A helix-borne tryptophan marks one side of this site on an AMP-binding protein from an unclassified Bradyrhizobium. A tyrosine, a phenylalanine and two arginines share its helix, and a strand runs alongside into an acidic loop.

Target sequence: MSEKHNPYDVGLDKCPANFLPLTPLSFLSRTAAVYPDLTSTIYGDRSFTWAQVHERCKRFASYLRWHGVGAGDTVAAMLPNVPAMNELHFSVPMVGAALNALNVRLDPPSIAFQLDHGGAKIILVDPEFAGVITDALAQMTGPKPFVIDVDDAAFKGGKRIGEI

Starting minibinder, 77 residues: GELRVKARLLDKDGDRSRYELVISEDDNYLVFTHTFKNGKLVHAQYEPNEDPEDFLKSDVPESSDPKEAMAKAIGLI

Backbone model:
Amino acid sequence: MSEKHNPYDVGLDKCPANFLPLTPLSFLSRTAAVYPDLTSTIYGDRSFTWAQVHERCKRFASYLRWHGVGAGDTVAAMLPNVPAMNELHFSVPMVGAALNALNVRLDPPSIAFQLDHGGAKIILVDPEFAGVITDALAQMTGPKPFVIDVDDAAFKGGKRIGEI
Amino acid sequence: GELRVKARLLDKDGDRSRYELVISEDDNYLVFTHTFKNGKLVHAQYEPNEDPEDFLKSDVPESSDPKEAMAKAIGLI
Repeated sequence: MSEKHNPYDVGLDKCPANFLPLTPLSFLSRTAAVYPDLTSTIYGDRSFTWAQVHERCKRFASYLRWHGVGAGDTVAAMLPNVPAMNELHFSVPMVGAALNALNVRLDPPSIAFQLDHGGAKIILVDPEFAGVITDALAQMTGPKPFVIDVDDAAFKGGKRIGEI
Repeated sequence: GELRVKARLLDKDGDRSRYELVISEDDNYLVFTHTFKNGKLVHAQYEPNEDPEDFLKSDVPESSDPKEAMAKAIGLI
């Protein structure tokens, strides 16, 4: 595989009407179409091509929609820099929702404020942050988000919220 | 694309039950564990690195909708 390839340097096609700005979703769609078999992500012992990442993001977006997530909704995430975090940047906009990627250094009162203020419908939590999120959820005053624990076997530590 | 969904009971203990839910198309799949308490979905676990190969090959019925898949696994349909 060529390590010199930069999908962001792929030239814009001539557009008859206007220049189309690159967005995370247009980037994913274009890259998967042009370089479907190029490795995008290594995830534990597995690797995924851009075509596979695109399909995974669409399937997760369908799961979010099944939860009733759509335009005007917020999905929060407190995850480290793992592939699931990157994929959320694609999946959440696919359903028209906003992603709140919480700063992993926030304390429980700050997290509770952001979840209340942003009206998060769902929060994805890595086991590393289960304690701080549990404390934050207890401090919220509005409707609590549905919790999805992310069990990434390639990264270890912490306990799942569903086990506490 | 069209969702291809399978669900199965993992365990039941009192008013709690856990189900595995797999959303797939071809070789692409996502694995979740859903926890119900008193018939309500109260928690999910997303397992991005899980390989559900044996479950996908089982004769558990497929559905195109997570709601239908869960209803079949629960025994409502």

All structures and outcomes are computed rather than measured, with each change in binding judged by how a structure prediction model scores the interface.

At the start, binder strand 4 pairs with the target strand through the backbones of Ala44 and Tyr46, while binder strands 2 and 3 cover the helix. Each step mutates the running best and is compared with it. Residues belong to the binder unless marked as the target's.

Leu30Gln/Phe32Gln ranks far worse. In strand 3, Leu30 originally lies against target Arg59 and Phe60, and Phe32 against target Phe60 and Tyr63. The variant cannot be placed reliably, probably because two polar amides are a poor cover for this aromatic patch.

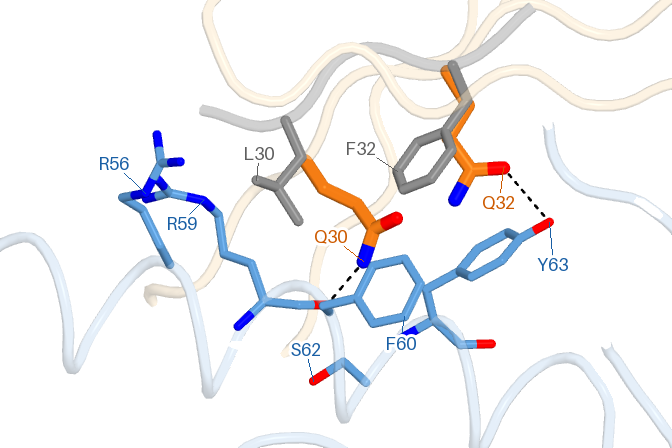
Leu30Gln/Phe32Gln near target Arg59, Phe60 and Tyr63, with old side chains gray, new ones orange and target residues blue. The close-ups each come from a single predicted structure, whose polar contacts are dashed; some don't hold up in repeat predictions, and the text doesn't count them.

His34Phe/Glu47Val is inferior by the score. His34 in strand 3 touches target Trp66 and hydrogen-bonds to target Tyr63, a bond phenylalanine cannot make. Valine removes a negative charge near target Asp151, but no dependable pose emerges and the two effects cannot be separated.

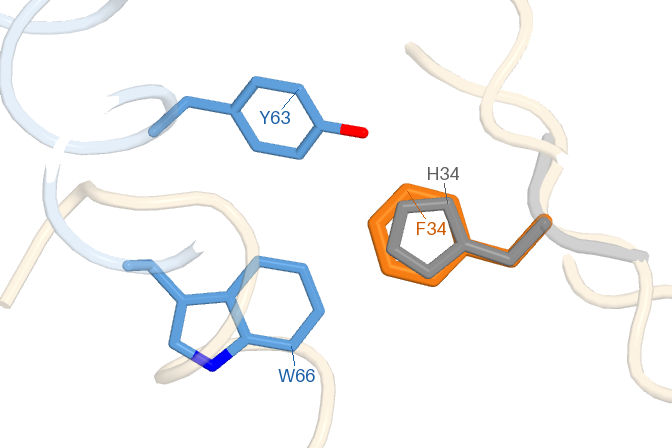
His34Phe laid onto the earlier pose, with target Tyr63 and Trp66.

Asn28Asp/Tyr29Phe ranks better and becomes the running best. Where Asn28 in strand 3 rests against target Glu55, aspartate forms salt bridges with target Arg56 and Arg59. Either ring at position 29 only grazes the target, so charge pairing is the likelier explanation, though neither mutation is tested alone.

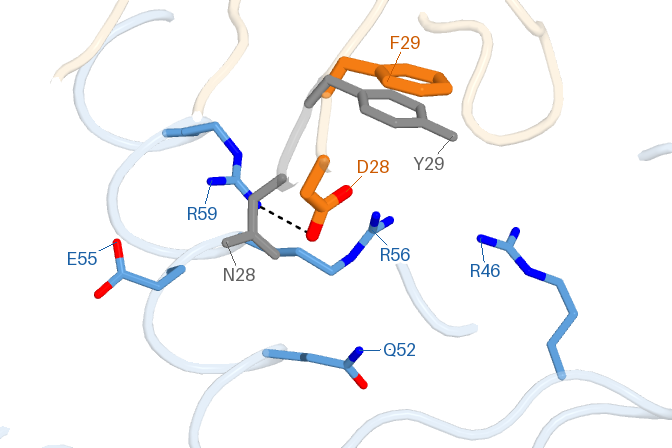
Asn28Asp/Tyr29Phe with target Glu55, Arg56 and Arg59.

With Phe32Leu/Leu41Tyr/His43Tyr, the design ranks far worse. Leu32 keeps contact with target Tyr63 but loses target Phe60. In strand 4, Tyr41 adds hydrogen bonds to target Tyr63 and His67, while Tyr43 retains the bond to target Asp149 and drops one to the backbone of target Gly162. Thinner packing over the helix may outweigh the new bonds.

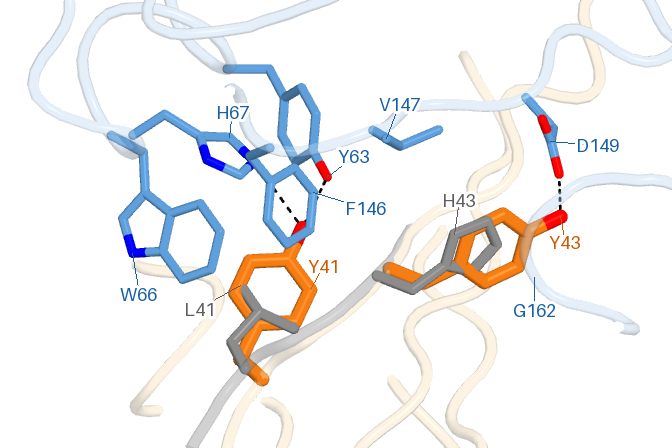
Leu41Tyr/His43Tyr with target Tyr63, His67, Asp149 and Gly162.

Leu41Pro/Tyr46Phe ranks worse. Leu41 spans target Trp66 and Phe146, whereas proline, a poor strand former, only brushes the latter. Phe46 preserves the packing on target Phe60 and Val150 but lacks the hydroxyl that bonds to target Arg56. Either loss could matter.

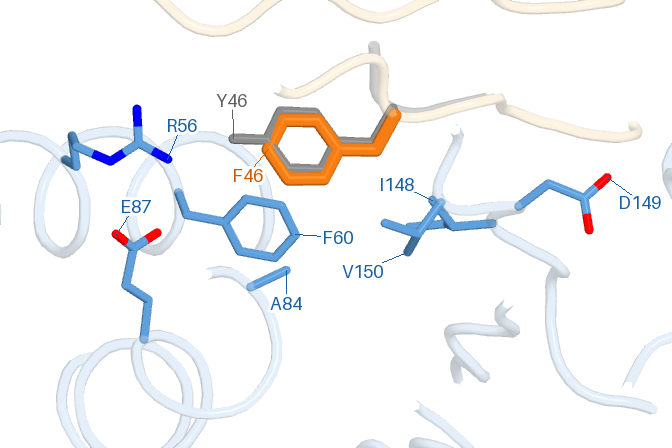
Tyr46Phe with target Arg56, Phe60 and Val150.

By the score, His34Val/His43Lys is far inferior. The histidines supply hydrogen bonds on both sides of the site, His34 to target Tyr63 and His43 to target Asp149 and Gly162. Lysine might seem suited to an aspartate, but the variant has no trustworthy pose, suggesting that charge does not make up for the lost rings.

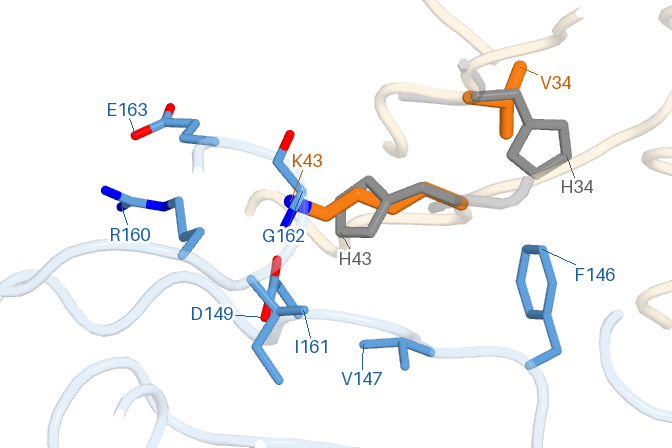
His34Val/His43Lys laid onto the earlier pose, with target Val147, Asp149 and Gly162.

Val42Trp/Ala44His ranks far worse. Val42 hardly reaches target Phe146, but Ala44 tucks against target Phe146 and Ile148 while its backbone bonds to target Val147 and Asp149. The variant's placement is uncertain, and the added bulk plausibly holds the paired strands apart.

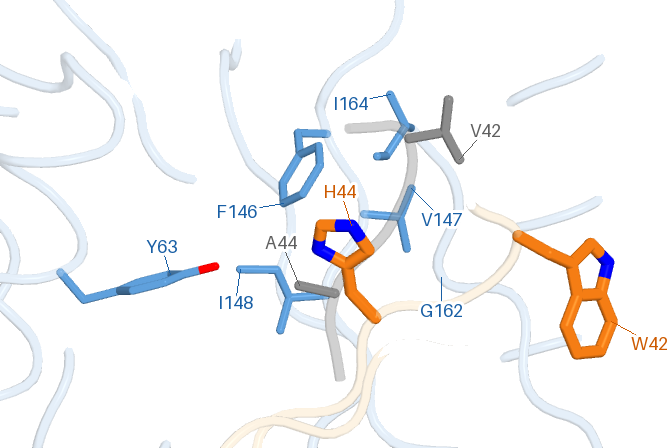
Val42Trp/Ala44His with target Phe146, Val147 and Ile148.

Phe32Leu/Glu47Gln/Pro48Ser proves inferior by the score. Beforehand, Phe32 covers target Phe60 and Tyr63, and Glu47 and the loop residue Pro48 sit by target Asp151. Afterwards the binder shifts, and none of the three positions holds a steady contact. A smaller side chain over the helix and a looser loop may both contribute.

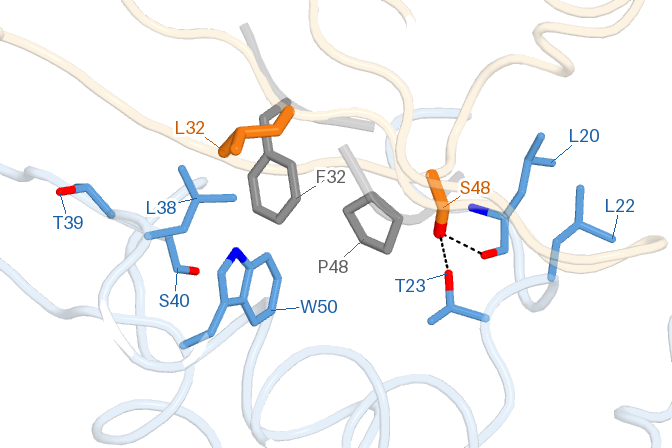
Phe32Leu/Pro48Ser, the old binder laid onto the new pose, with target Leu20, Leu22, Leu38 and Trp50.

The Leu21Ile/Ala44Pro variant ranks far worse. Leu21 in strand 2 normally touches target Tyr63, and Ala44 pairs with the target strand. Proline has no backbone amide hydrogen to donate to that pairing, which may be why no reliable complex is predicted.

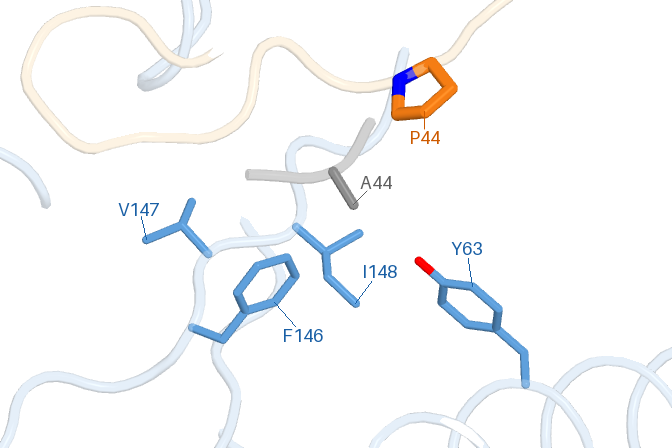
Ala44Pro laid onto the earlier pose, with target Phe146, Val147 and Ile148.

Leu41Gln/Val42Leu/Gln45Met is far inferior by the score. Glutamine puts a polar group where Leu41 meets target Trp66 and Phe146, and methionine cannot reproduce the hydrogen bond from Gln45 to target Arg160. Position 42 has little contact to lose. Without a credible pose, these explanations remain tentative.

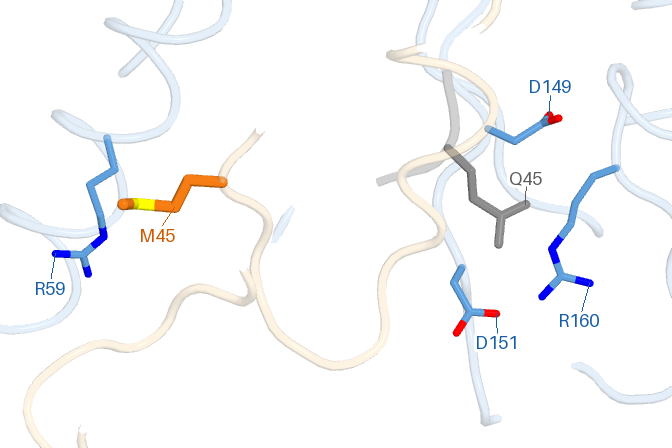
Gln45Met laid onto the earlier pose, with target Asp149, Asp151 and Arg160.

Glu47Leu/Asn49Asp is superior by the score and joins Asn28Asp/Tyr29Phe in the running best. At the end of strand 4, leucine rests against target Asp151, where glutamate brings a like charge. Asp49 in the following loop reaches target Tyr43, and Asp65 gains a hydrogen bond to target Trp66. Relief of repulsion plausibly helps, even though Gln45 loses its bond to target Arg160.

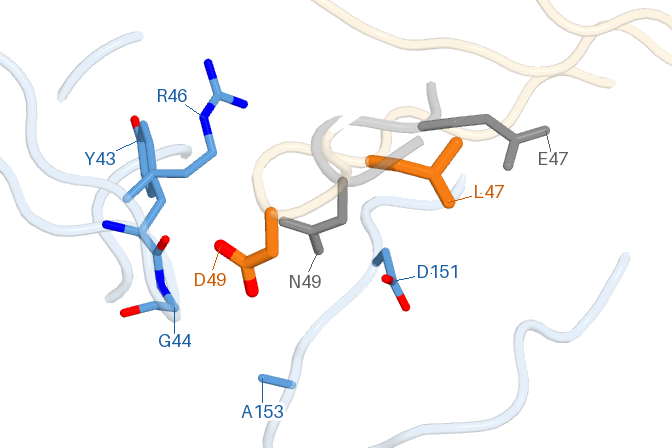
Glu47Leu/Asn49Asp with target Tyr43, Arg46 and Asp151.

His43Tyr/Tyr46Phe ranks worse. Tyr43 keeps the histidine's contacts with target Val147 and Asp149, while Phe46 again gives up the hydrogen bond to target Arg56. That repeated loss suggests a useful hydroxyl, although Tyr46Phe has a companion mutation both times.

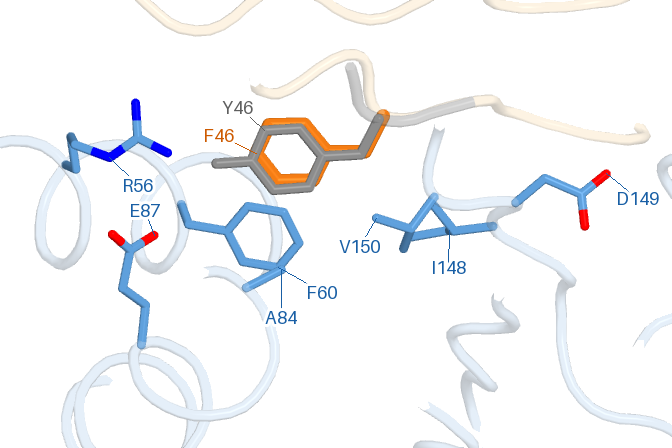
Tyr46Phe beside target Arg56, Phe60, Asp149 and Val150.

Arg16Gln/Leu30His leaves the design inferior by the score. Glutamine removes a salt bridge from strand 2 to target Glu163. His30 keeps leucine's neighbours and adds a hydrogen bond to the backbone of target Arg56, but Phe29 and Tyr46 lose their bonds to that residue. The missing charge pair or a polar ring beside target Phe60 could be responsible.

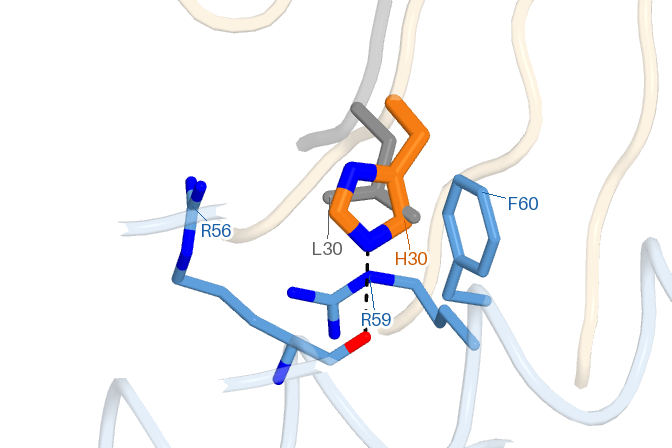
Leu30His with target Arg56, Arg59 and Phe60.

His43Glu/Gln45His/Asp65Trp ranks far worse. Glu43 loses the histidine's contacts with target Val147 and Asp149, perhaps repelled by the aspartate. His45 stays against target Asp149 and also reaches target Arg160, while Trp65 forfeits the loop's hydrogen bond to target Trp66 and finds no lasting partner.

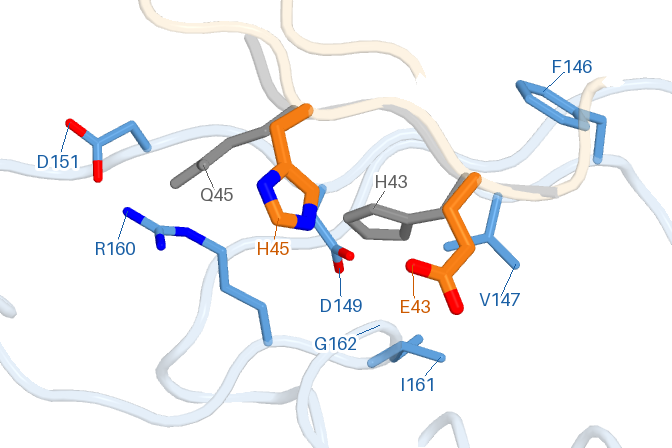
His43Glu/Gln45His with target Val147, Asp149, Arg160 and Gly162.

By the score, Gln45His/Tyr46Glu/Leu47Ile is far inferior. His45 gains hydrogen bonds to target Asp151 and Arg160, but Ile47 scarcely meets that aspartate. Glu46 maintains the backbone pairing while losing target Phe60 and Arg56. Extra polar bonds apparently fail to offset the lost packing.

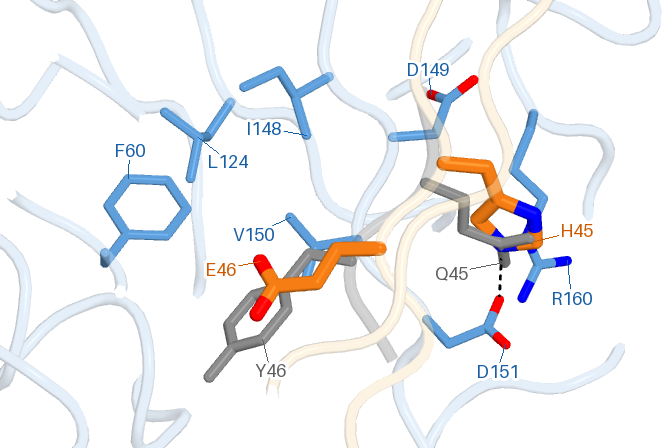
Gln45His/Tyr46Glu with target Phe60, Val150, Asp151 and Arg160.

Ser24Tyr/Gln45Arg/Asp49Asn ranks better and is carried forward. Gln45 simply touches target Asp149, whereas arginine forms a salt bridge with it and also lies against target Asp151. Asn49 trades contact with target Tyr43 for a hydrogen bond to target Asp152. Position 24 in strand 2 stays at the fringe of target Arg59. A more positive binder surface probably suits this acidic stretch, though no mutation is isolated.

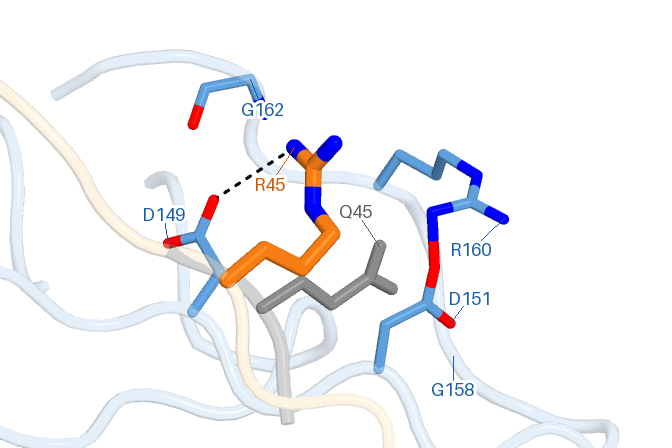
Gln45Arg with target Asp149, Asp151 and Arg160.

The overall best design carries Ser24Tyr/Asn28Asp/Tyr29Phe/Gln45Arg/Glu47Leu, with position 49 back to its original asparagine. It ranks far better than the start, and its interface is predicted with confidence.

Final sequence: GELRVKARLLDKDGDRSRYELVIYEDDDFLVFTHTFKNGKLVHARYLPNEDPEDFLKSDVPESSDPKEAMAKAIGLI

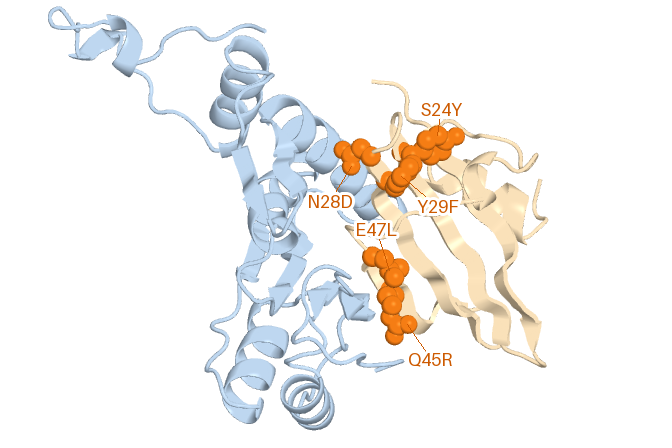
The whole final complex, target pale blue and binder pale orange, with side chains that differ from the start as orange spheres.

The predictions favor a binder that pairs a strand with target Val147 to Asp151 and covers the neighbouring helix. Since every step combines mutations, the preferences at single positions are inferred. The strand is best served by a small Ala44 and an aromatic Tyr46, supported by a nonpolar Leu41 on target Phe146 and by His43 bonding to target Asp149. Over target Phe60, Tyr63 and Trp66, the favored set is hydrophobic Leu30 and Phe32 with a hydrogen-bonding His34.

Around this core, the predictions favor complementary charge: Asp28 by target Arg56 and Arg59, Arg16 by target Glu163, Arg45 by target Asp149, and uncharged Leu47 and Asn49 by target Asp151 and Asp152. They argue against proline in the pairing strand, bulk at position 44, acids at 43 or 46, and polar or smaller replacements over the aromatic patch, even when the variant gains hydrogen bonds.